# Reading an antibody interface with ovocleidin-17

The target is ovocleidin-17, a chicken eggshell protein: DPDGCGPGWVPTPGGCLGFFSRELSWSRAESFCRRWGPGSHLAAVRSAAELRLLAELLNASRGGDGSGEGADGRVWIGLHRPAGSRSWRWSDGTAPRFASWHRTAKARRGGRCAALRDEEAFTSWAARPCTERNAFVCKAAA

The starting binder is an antibody Fv: VH: QVQLVQSGAEVKKPGASVKVSCKAFGYTSTVYNAHWVRQAPGQGLEWVGWIFPILGYTNYAQKFQGRVTMTRDTSISTAYMELSRLRSDDTAVYYCARQKLFSTSLTIWGQGTMVTVSS VL: DIQMTQSPSSVSASVGDRVTIACRASESVLTFLNWYQQRPGKAPQLLIYAASKLHSGVPSRFSGSGSGTDFTLTINSLQPEDFATYYCQQTPRKPWTFGGGTKLEIK

This is the structural model for those sequences.
Amino acid sequence: DPDGCGPGWVPTPGGCLGFFSRELSWSRAESFCRRWGPGSHLAAVRSAAELRLLAELLNASRGGDGSGEGADGRVWIGLHRPAGSRSWRWSDGTAPRFASWHRTAKARRGGRCAALRDEEAFTSWAARPCTERNAFVCKAAA
Amino acid sequence: QVQLVQSGAEVKKPGASVKVSCKAFGYTSTVYNAHWVRQAPGQGLEWVGWIFPILGYTNYAQKFQGRVTMTRDTSISTAYMELSRLRSDDTAVYYCARQKLFSTSLTIWGQGTMVTVSS
Amino acid sequence: DIQMTQSPSSVSASVGDRVTIACRASESVLTFLNWYQQRPGKAPQLLIYAASKLHSGVPSRFSGSGSGTDFTLTINSLQPEDFATYYCQQTPRKPWTFGGGTKLEIK
């Protein structure tokens, strides 16, 4: 397969993206993503261009075609603040250099895990309790 | 809500080309994957290929590679399939069908376009 | 390419009957298998996705089961509107391939 992505995964320049409407806690979602292979994680978003593409794809997945699997609420990404740490990290261990926190003063205070906000069409994220159950997006190598 | 409306029937001679259009109405997101599936008279369904309009990726079944081109015009929510060097065994109804991103099924289908190739 | 084999190629049954249609893949497709219904003169319509999940609006008399290589579509209490041809389809590998179809005729 020239694109190398699995069924239902979308090829992008940064790898294969998978969206899963199954609502899981952040840690369960990360574990789910890792089952797709080495180097697979909840998606890191490393640039404005990557965020724009991801948002376009998630918004395109909305709507009523009867599947029930669209992105209709908050969506976990790989950004978290590990227990005992003051720093946000991507789940692959790398430090975030790009951020798109929602503009409110409370955006970073709602928990230790980050979810894309459906209220702004997935163009920003905010901290949520890591036990919250949300749909999620994985990224895997092509 | 979403409807896919295809262009009308075509009669072609061997060696010619045909271009079938598939226009989306209703919820008109241009980011659906568009698939083309054909059905020869009295026969089953055969996948021809697919276009991902956001990034312009296409993937064609090997038997059509080199003869098929899939394109789109997002300003009018329309996908196209062009098949060249037509043979009599290309006679079939050609369907367009929509795959929602991140899903694995074809949930909305066009009405089909009969392409008849005869000498 | 993954070959999809359906059986039987046709079946006659009466209203109220239970009908079972089989689909076999030449390689494991896990649960990535869809079933479509095609009424005469119409485009196919999705019935079941992911082997066993009913598409929205599909009557509960339809069910799907299986994983790996062997899959089954079951219609309980057959109705007159179920006269159609049924196709399975795999999605793990391109080209996406369909079974040869099973024509269901109502006696």
């Amino acid at each position: 397969d020239p694109d190398g992505c699995g069924p239902g995964w979308v090829p992008t320049p940064g790898g294969c993206l998978g969206f899963f409407s199954r609502e899981l806690s952040w840690s369960r979602a990360e574990s789910f993503c890792r089952r797709w292979g080495p180097g697979s994680h909840l998606a890191a978003v490393r640039s404005a261009a990557e965020l724009r593409l991801l948002a376009e794809l998630l918004n395109a997945s909305r709507g009523g075609d009867g599947s029930g699997e669209g992105a209709d609420g908050r969506v976990w990404i790989g950004l978290h603040r590990p227990a005992g740490s003051r720093s946000w990290r991507w789940s692959d261990g790398t430090a975030p250099r790009f951020a798109s926190w929602h503009r409110t003063a409370k955006a970073r205070r709602g928990g230790r895990c980050a979810a894309l906000r459906d209220e702004e069409a997935f163009t920003s994220w905010a901290a949520r309790p890591c036990t919250e159950r949300n749909a999620f997006v994985c990224k895997a190598a092509a | 809500q979403v409807q896919l409306v295809q262009s009308g029937a075509e009669v072609k001679k061997p060696g010619a080309s045909v271009k079938v259009s598939c226009k989306a109405f209703g919820y008109t997101s241009t980011v659906y994957n568009a698939h083309w599936v054909r059905q020869a008279p009295g026969q089953g369904l055969e996948w021809v290929g697919w276009i991902f309009p956001i990034l312009g990726y296409t993937n064609y079944a090997q038997k059509f590679q080199g003869r098929v081109t899939m394109t789109r015009d997002t300003s009018i929510s329309t996908a196209y399939m062009e098949l060249s060097r037509l043979r009599s065994d290309d006679t079939a109804v050609y369907y367009c069908a929509r795959q929602k991103l991140f899903s694995t099924s074809l949930t909305i289908w066009g009405q089909g376009t009969m392409v008849t190739v005869s000498s | 390419d993954i070959q999809m084999t359906q059986s039987p190629s046709s079946v006659s049954a009466s209203v109220g009957d239970r009908v079972t249609i089989a689909c076999r893949a030449s390689e494991s497709v896990l649960t990535f298998l869809n079933w479509y219904q095609q009424r005469p003169g119409k485009a196919p319509q999705l019935l079941i996705y992911a082997a066993s999940k009913l598409h929205s609006g599909v009557p509960s008399r339809f069910s799907g089961s299986g994983s790996g290589t062997d899959f089954t579509l079951t219609i309980n209490s057959l109705q007159p509107e179920d006269f159609a041809t049924y196709y399975c389809q795999q999605t793990p590998r391109k080209p996406w391939t369909f079974g040869g179809g099973t024509k269901l005729e109502i006696k």

Binder residues carry HC for the heavy chain or LC for the light chain, and unprefixed residues belong to the target. Numbering is sequential along each chain.

The site centres on a hydrophobic patch where strand residues V10, L17 and F19 meet helix residue L57. HC F102, in CDR-H3, lies across it, with HC F52 and HC L101 alongside. The light chain covers P7 on a neighbouring loop, and both chains reach the glycine-rich, acidic loop around D65.

Structures and binding outcomes here are all predictions from a modelled interface, not measurements. Each variant is built on, and compared with, the best design so far, called the template.

## 1. LC H to K at position 55

LC H55, in CDR-L2, rests against G66. For the lysine variant, the interface is predicted to bind about the same, so the template stays.

The lysine also lies against G66. It forms no salt bridge with nearby D65, which may be why the added charge brings nothing.

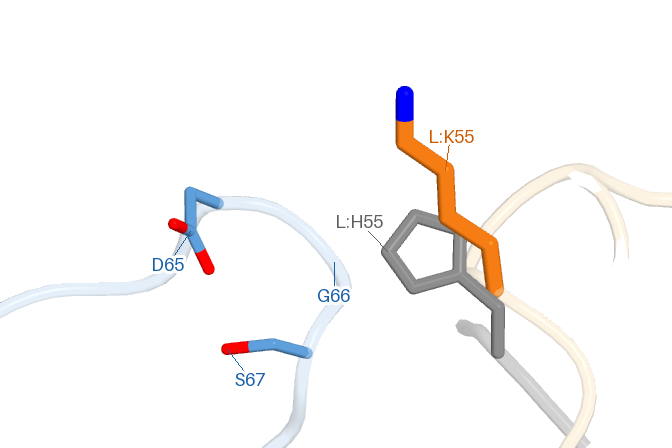
LC H to K at position 55 beside D65, G66 and S67, with the old side chain gray, the new one orange and target residues blue. The close-ups each come from a single predicted structure, whose polar contacts are dashed; the text counts only contacts that most of the models share.

## 2. HC S to N at position 103

HC S103, in CDR-H3, only grazes G8. The swap has essentially no effect on predicted binding and is not kept.

Asparagine brushes G8 and E69 without settling on either, so one loosely engaged polar group seems to have replaced another.

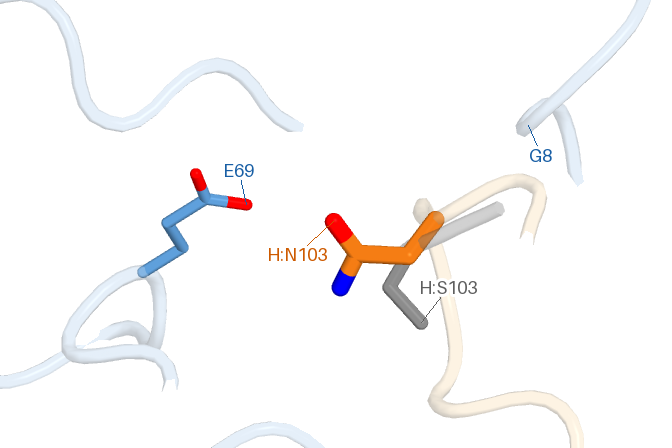
HC S to N at position 103, with target G8 and E69.

## 3. HC L to F at position 55

HC L55, in CDR-H2, is just within reach of P11, T12, P13 and L53. For this binder, phenylalanine is predicted to help binding, and the variant becomes the template.

The ring sits firmly against T12, P13 and L53, although HC V31 loses contact with A60. The larger, flatter side chain probably fills space that leucine leaves open, and proline and leucine both offer good nonpolar surfaces for an aromatic ring.

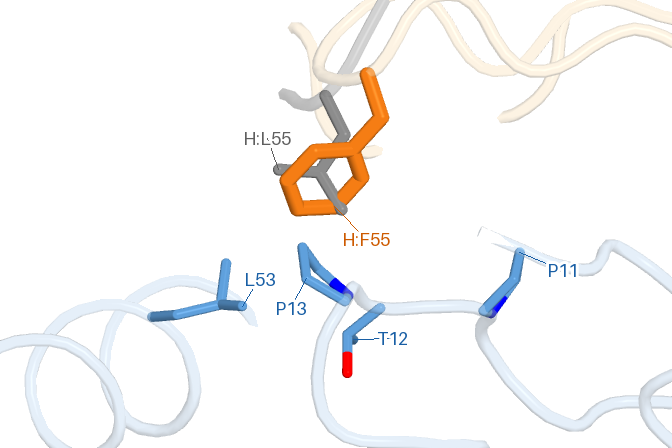
HC L to F at position 55, with target P11, T12, P13 and L53.

## 4. LC F to T at position 32

LC F32, in CDR-L1, leans on P7. The threonine variant's modelled binding underperforms the template, so phenylalanine stays.

Threonine still meets P7, but a small branched side chain presumably covers less of the proline than a ring does. Elsewhere, HC F52 loses P11 and HC F55 loses T12, which may add to the cost.

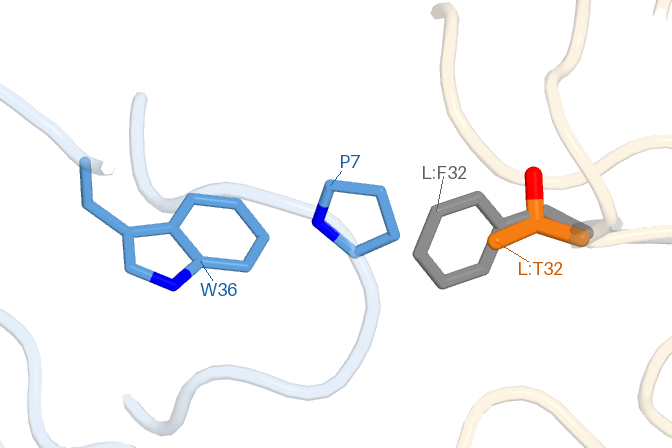
LC F to T at position 32, with target P7 and W36.

## 5. HC I to N at position 108, LC Y to H at 49 and LC T to Q at 91

Framework residue LC Y49 lies against E69, while HC I108 skims D65 and LC T91 skims P7. With these swaps, the binder is expected to bind less tightly, and none is kept.

LC H49 hydrogen-bonds to E69, LC Q91 remains marginal at P7, and HC N108 has no lasting target contact. CDR-H3 also loses contacts with A60, D65 and S67. That loosening could outweigh the new bond, but no single swap can be blamed.

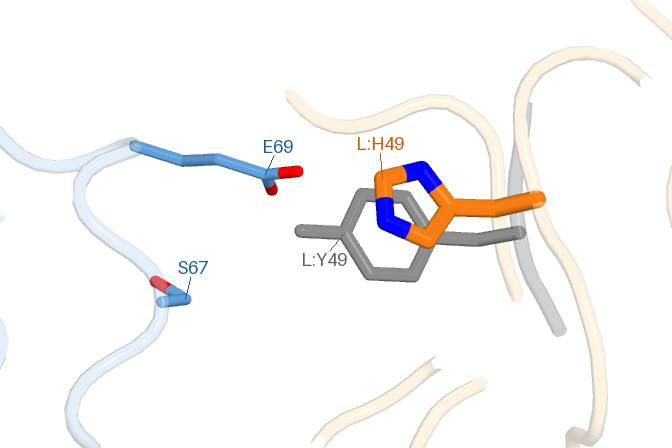
LC Y to H at position 49, with target S67 and E69.

## 6. LC H to R at position 55

The template's LC H55 still rests on G66. Predicted binding with arginine holds, and the template is unchanged.

Arginine keeps that contact and hydrogen-bonds to the D65 backbone, while LC S56 slips off G66. The gain and loss may simply cancel.

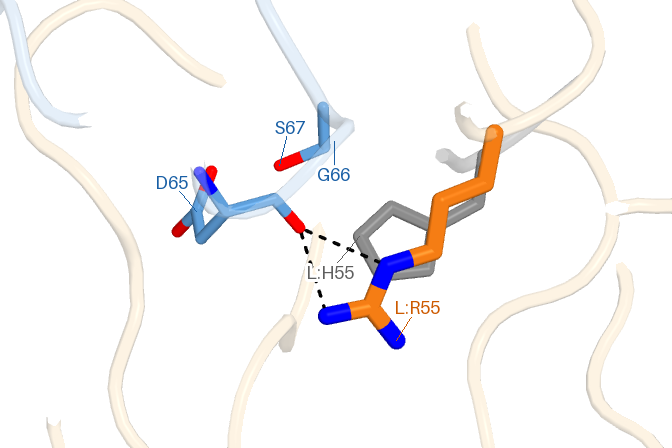
LC H to R at position 55, with target D65, G66 and S67.

## 7. HC T to D at position 107

HC T107, in CDR-H3, sits against D65. For the aspartate variant, the interface is predicted to bind better, making this the new template.

The aspartate has no persistent target contact in this model. HC Y32 gains A60, but contacts with L17, G66 and S67 are lost elsewhere. These changes do not explain the improvement, particularly as an acid near D65 would ordinarily be repelled.

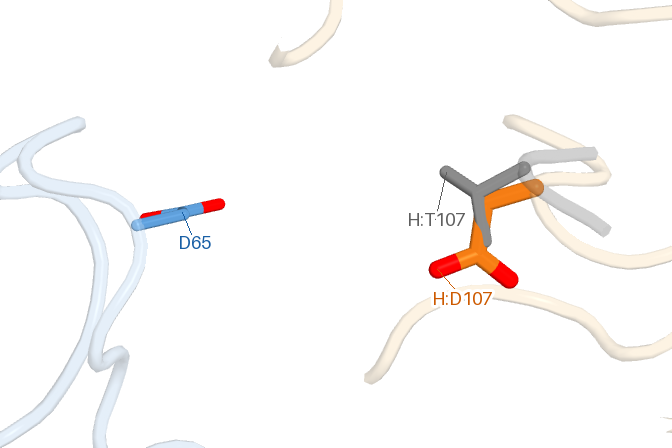
HC T to D at position 107, with target D65.

## 8. LC F to Y at position 32

This swap adds a hydroxyl to the ring that covers P7. It slightly improves predicted binding and is carried forward.

Tyrosine keeps the P7 contact, with no new hydrogen bond to the target to explain the small gain. Taken with the threonine variant, it suggests that this position prefers an aromatic face against the proline.

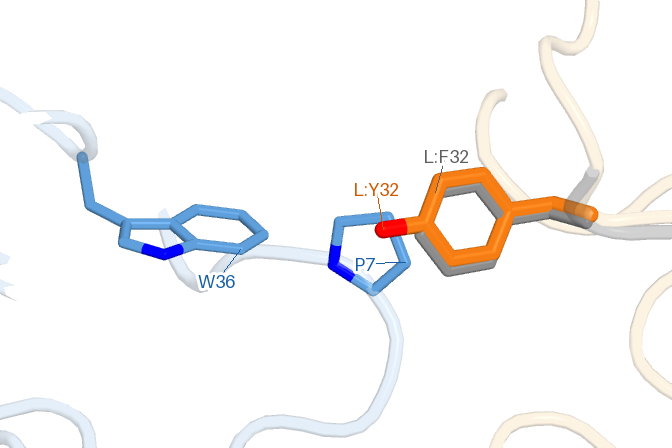
LC F to Y at position 32, with target P7 and W36.

## 9. HC T to N at position 28, Y to N at 32 and L to P at 101

In CDR-H1, HC T28 grazes E56, and HC Y32 rests on A60 and hydrogen-bonds to its backbone. HC L101 contacts L57 and A60. For this binder, the combination helps predicted binding slightly, and all three swaps enter the template.

HC N28 stays peripheral, HC N32 only brushes A60, and HC P101 retains the leucine's contacts. HC F102 gains L17 and L58, while E69 loses a salt bridge to HC K100 and a hydrogen bond to LC Y49. Proline may stiffen CDR-H3 in a shape that seats HC F102 better, but its contribution is not isolated.

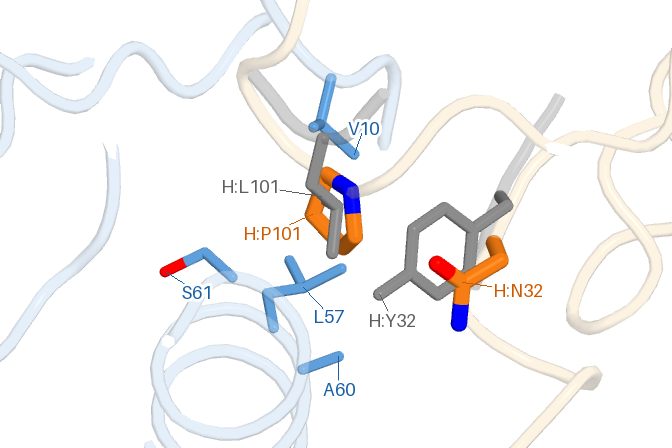
HC L to P at position 101 and Y to N at position 32, with target V10, L57, A60 and S61.

## 10. HC I to L at position 54, HC S to T at 103 and LC H to R at 55

The old contacts are all glancing: HC I54 with L53, HC S103 with G8 and, in this template, LC H55 with D65. The variant's computed binding parallels the template, which stays.

HC L54 and HC T103 remain on the fringe. LC R55 meets G66 and bonds to the D65 backbone, and HC R98 gains a salt bridge with D65. However, HC F52 loses P11 and HC F102 loses S61, so polar gains may be offset by poorer packing.

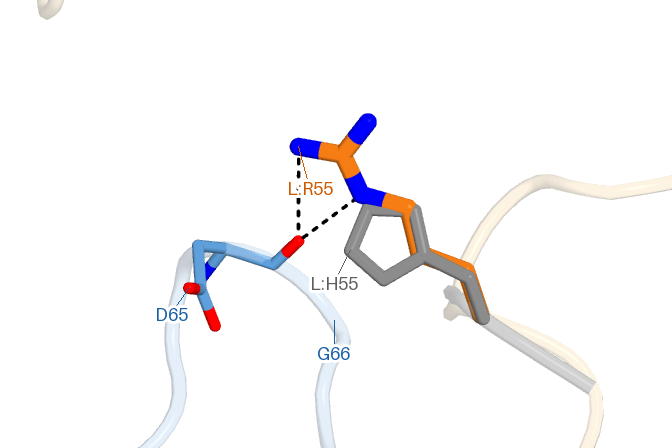
LC H to R at position 55, with target D65 and G66.

## 11. HC A to I at position 34, LC P to Y at 92 and LC K to T at 94

HC A34 has no consistent target contact, while in CDR-L3, LC P92 skims P7 and LC K94 skims D3. With these swaps, the binder is expected to bind about as tightly, and they are set aside.

LC Y92 settles on P7, and LC T94 contacts D3 and hydrogen-bonds to the P2 backbone. HC I34 stays off the target. Meanwhile HC Y57 loses P2 and HC N59 loses its bond to D3, so the target's N-terminus appears merely to change partners.

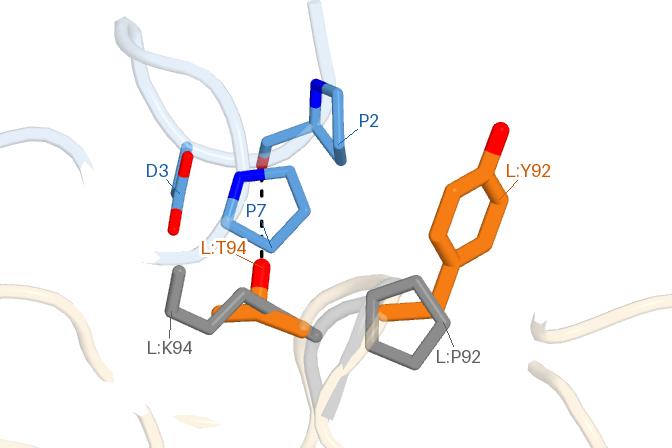
LC K to T at position 94 and P to Y at position 92, with target P2, D3 and P7.

## 12. LC H to R at position 55 on the current template

Here arginine alone replaces the histidine that grazes D65. Modelled binding holds, and the swap is not adopted.

The arginine only brushes D65, G66 and S67, without its earlier backbone bond. The outcome is similar with or without that bond, which suggests it is worth little.

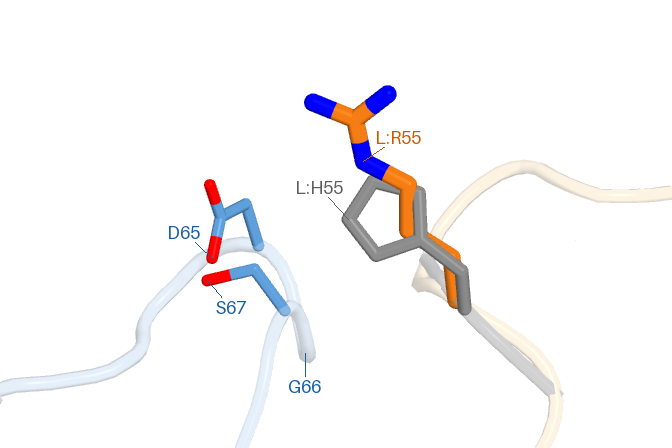
LC H to R at position 55, with target D65, G66 and S67.

## 13. HC S to Q at position 103

HC S103 still makes only faint contact with G8. For the glutamine variant, the interface is predicted to bind much as before, so serine stays.

The longer side chain hydrogen-bonds to the S61 backbone, but HC F102 loses its contact with that residue. A surface hydrogen bond also replaces bonds to water, so the net gain is probably small.

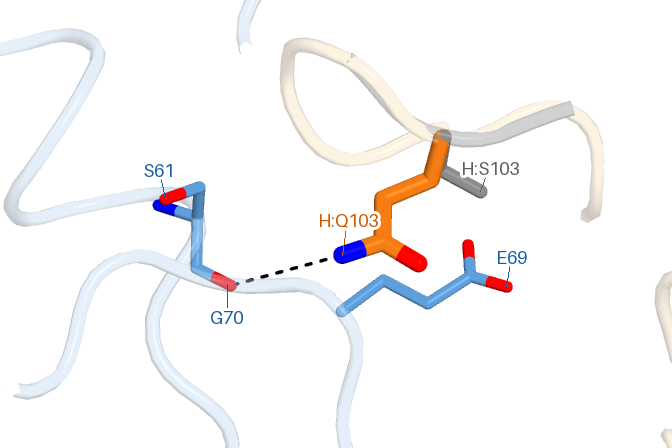
HC S to Q at position 103, with target S61, E69 and G70.

## 14. LC S to K at position 56

LC S56, in CDR-L2, touches D65 and hydrogen-bonds to its backbone. The swap has no appreciable effect on computed binding and is not kept.

Lysine runs along G64, D65 and G66, bonding to the G64 backbone and, through its own backbone, to that of D65. Pinning a long side chain against a glycine-rich loop may cost as much in lost freedom as the contacts return.

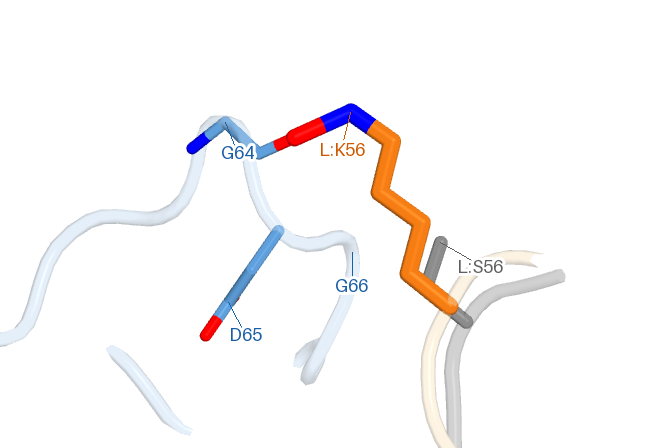
LC S to K at position 56, with target G64, D65 and G66.

## The resulting design and what the target wants

The best design overall is variant 9: VH: QVQLVQSGAEVKKPGASVKVSCKAFGYNSTVNNAHWVRQAPGQGLEWVGWIFPIFGYTNYAQKFQGRVTMTRDTSISTAYMELSRLRSDDTAVYYCARQKPFSTSLDIWGQGTMVTVSS VL: DIQMTQSPSSVSASVGDRVTIACRASESVLTYLNWYQQRPGKAPQLLIYAASKLHSGVPSRFSGSGSGTDFTLTINSLQPEDFATYYCQQTPRKPWTFGGGTKLEIK

It carries HC N28, N32, F55, P101 and D107, together with LC Y32, and is predicted to bind far better than the start.

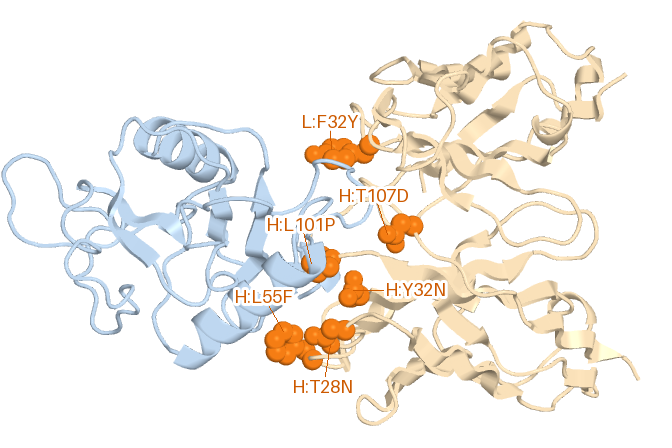
The whole final complex, with the target pale blue, the binder pale orange and side chains that differ from the start as orange spheres.

The predictions favor aromatic rings on the target's nonpolar surfaces. HC F102 covers the patch around V10, F19 and L57, with HC F52 and HC Y57 at P11, although no variant tests these positions. The direct evidence supports phenylalanine at HC 55, against T12, P13 and L53, and a ring at LC 32 over P7, with tyrosine slightly ahead. The models also favor aspartate at HC 107, for unclear reasons, since it ends up near the like charge of D65. Proline at HC 101 is supported only alongside its companion swaps.

The predictions argue against a small side chain at LC 32 and against the combined polar swaps at HC 108, LC 49 and LC 91. Extra positive charge at LC 55 or LC 56, or a different polar residue at HC 103, leaves expected binding about the same, even when a new hydrogen bond forms.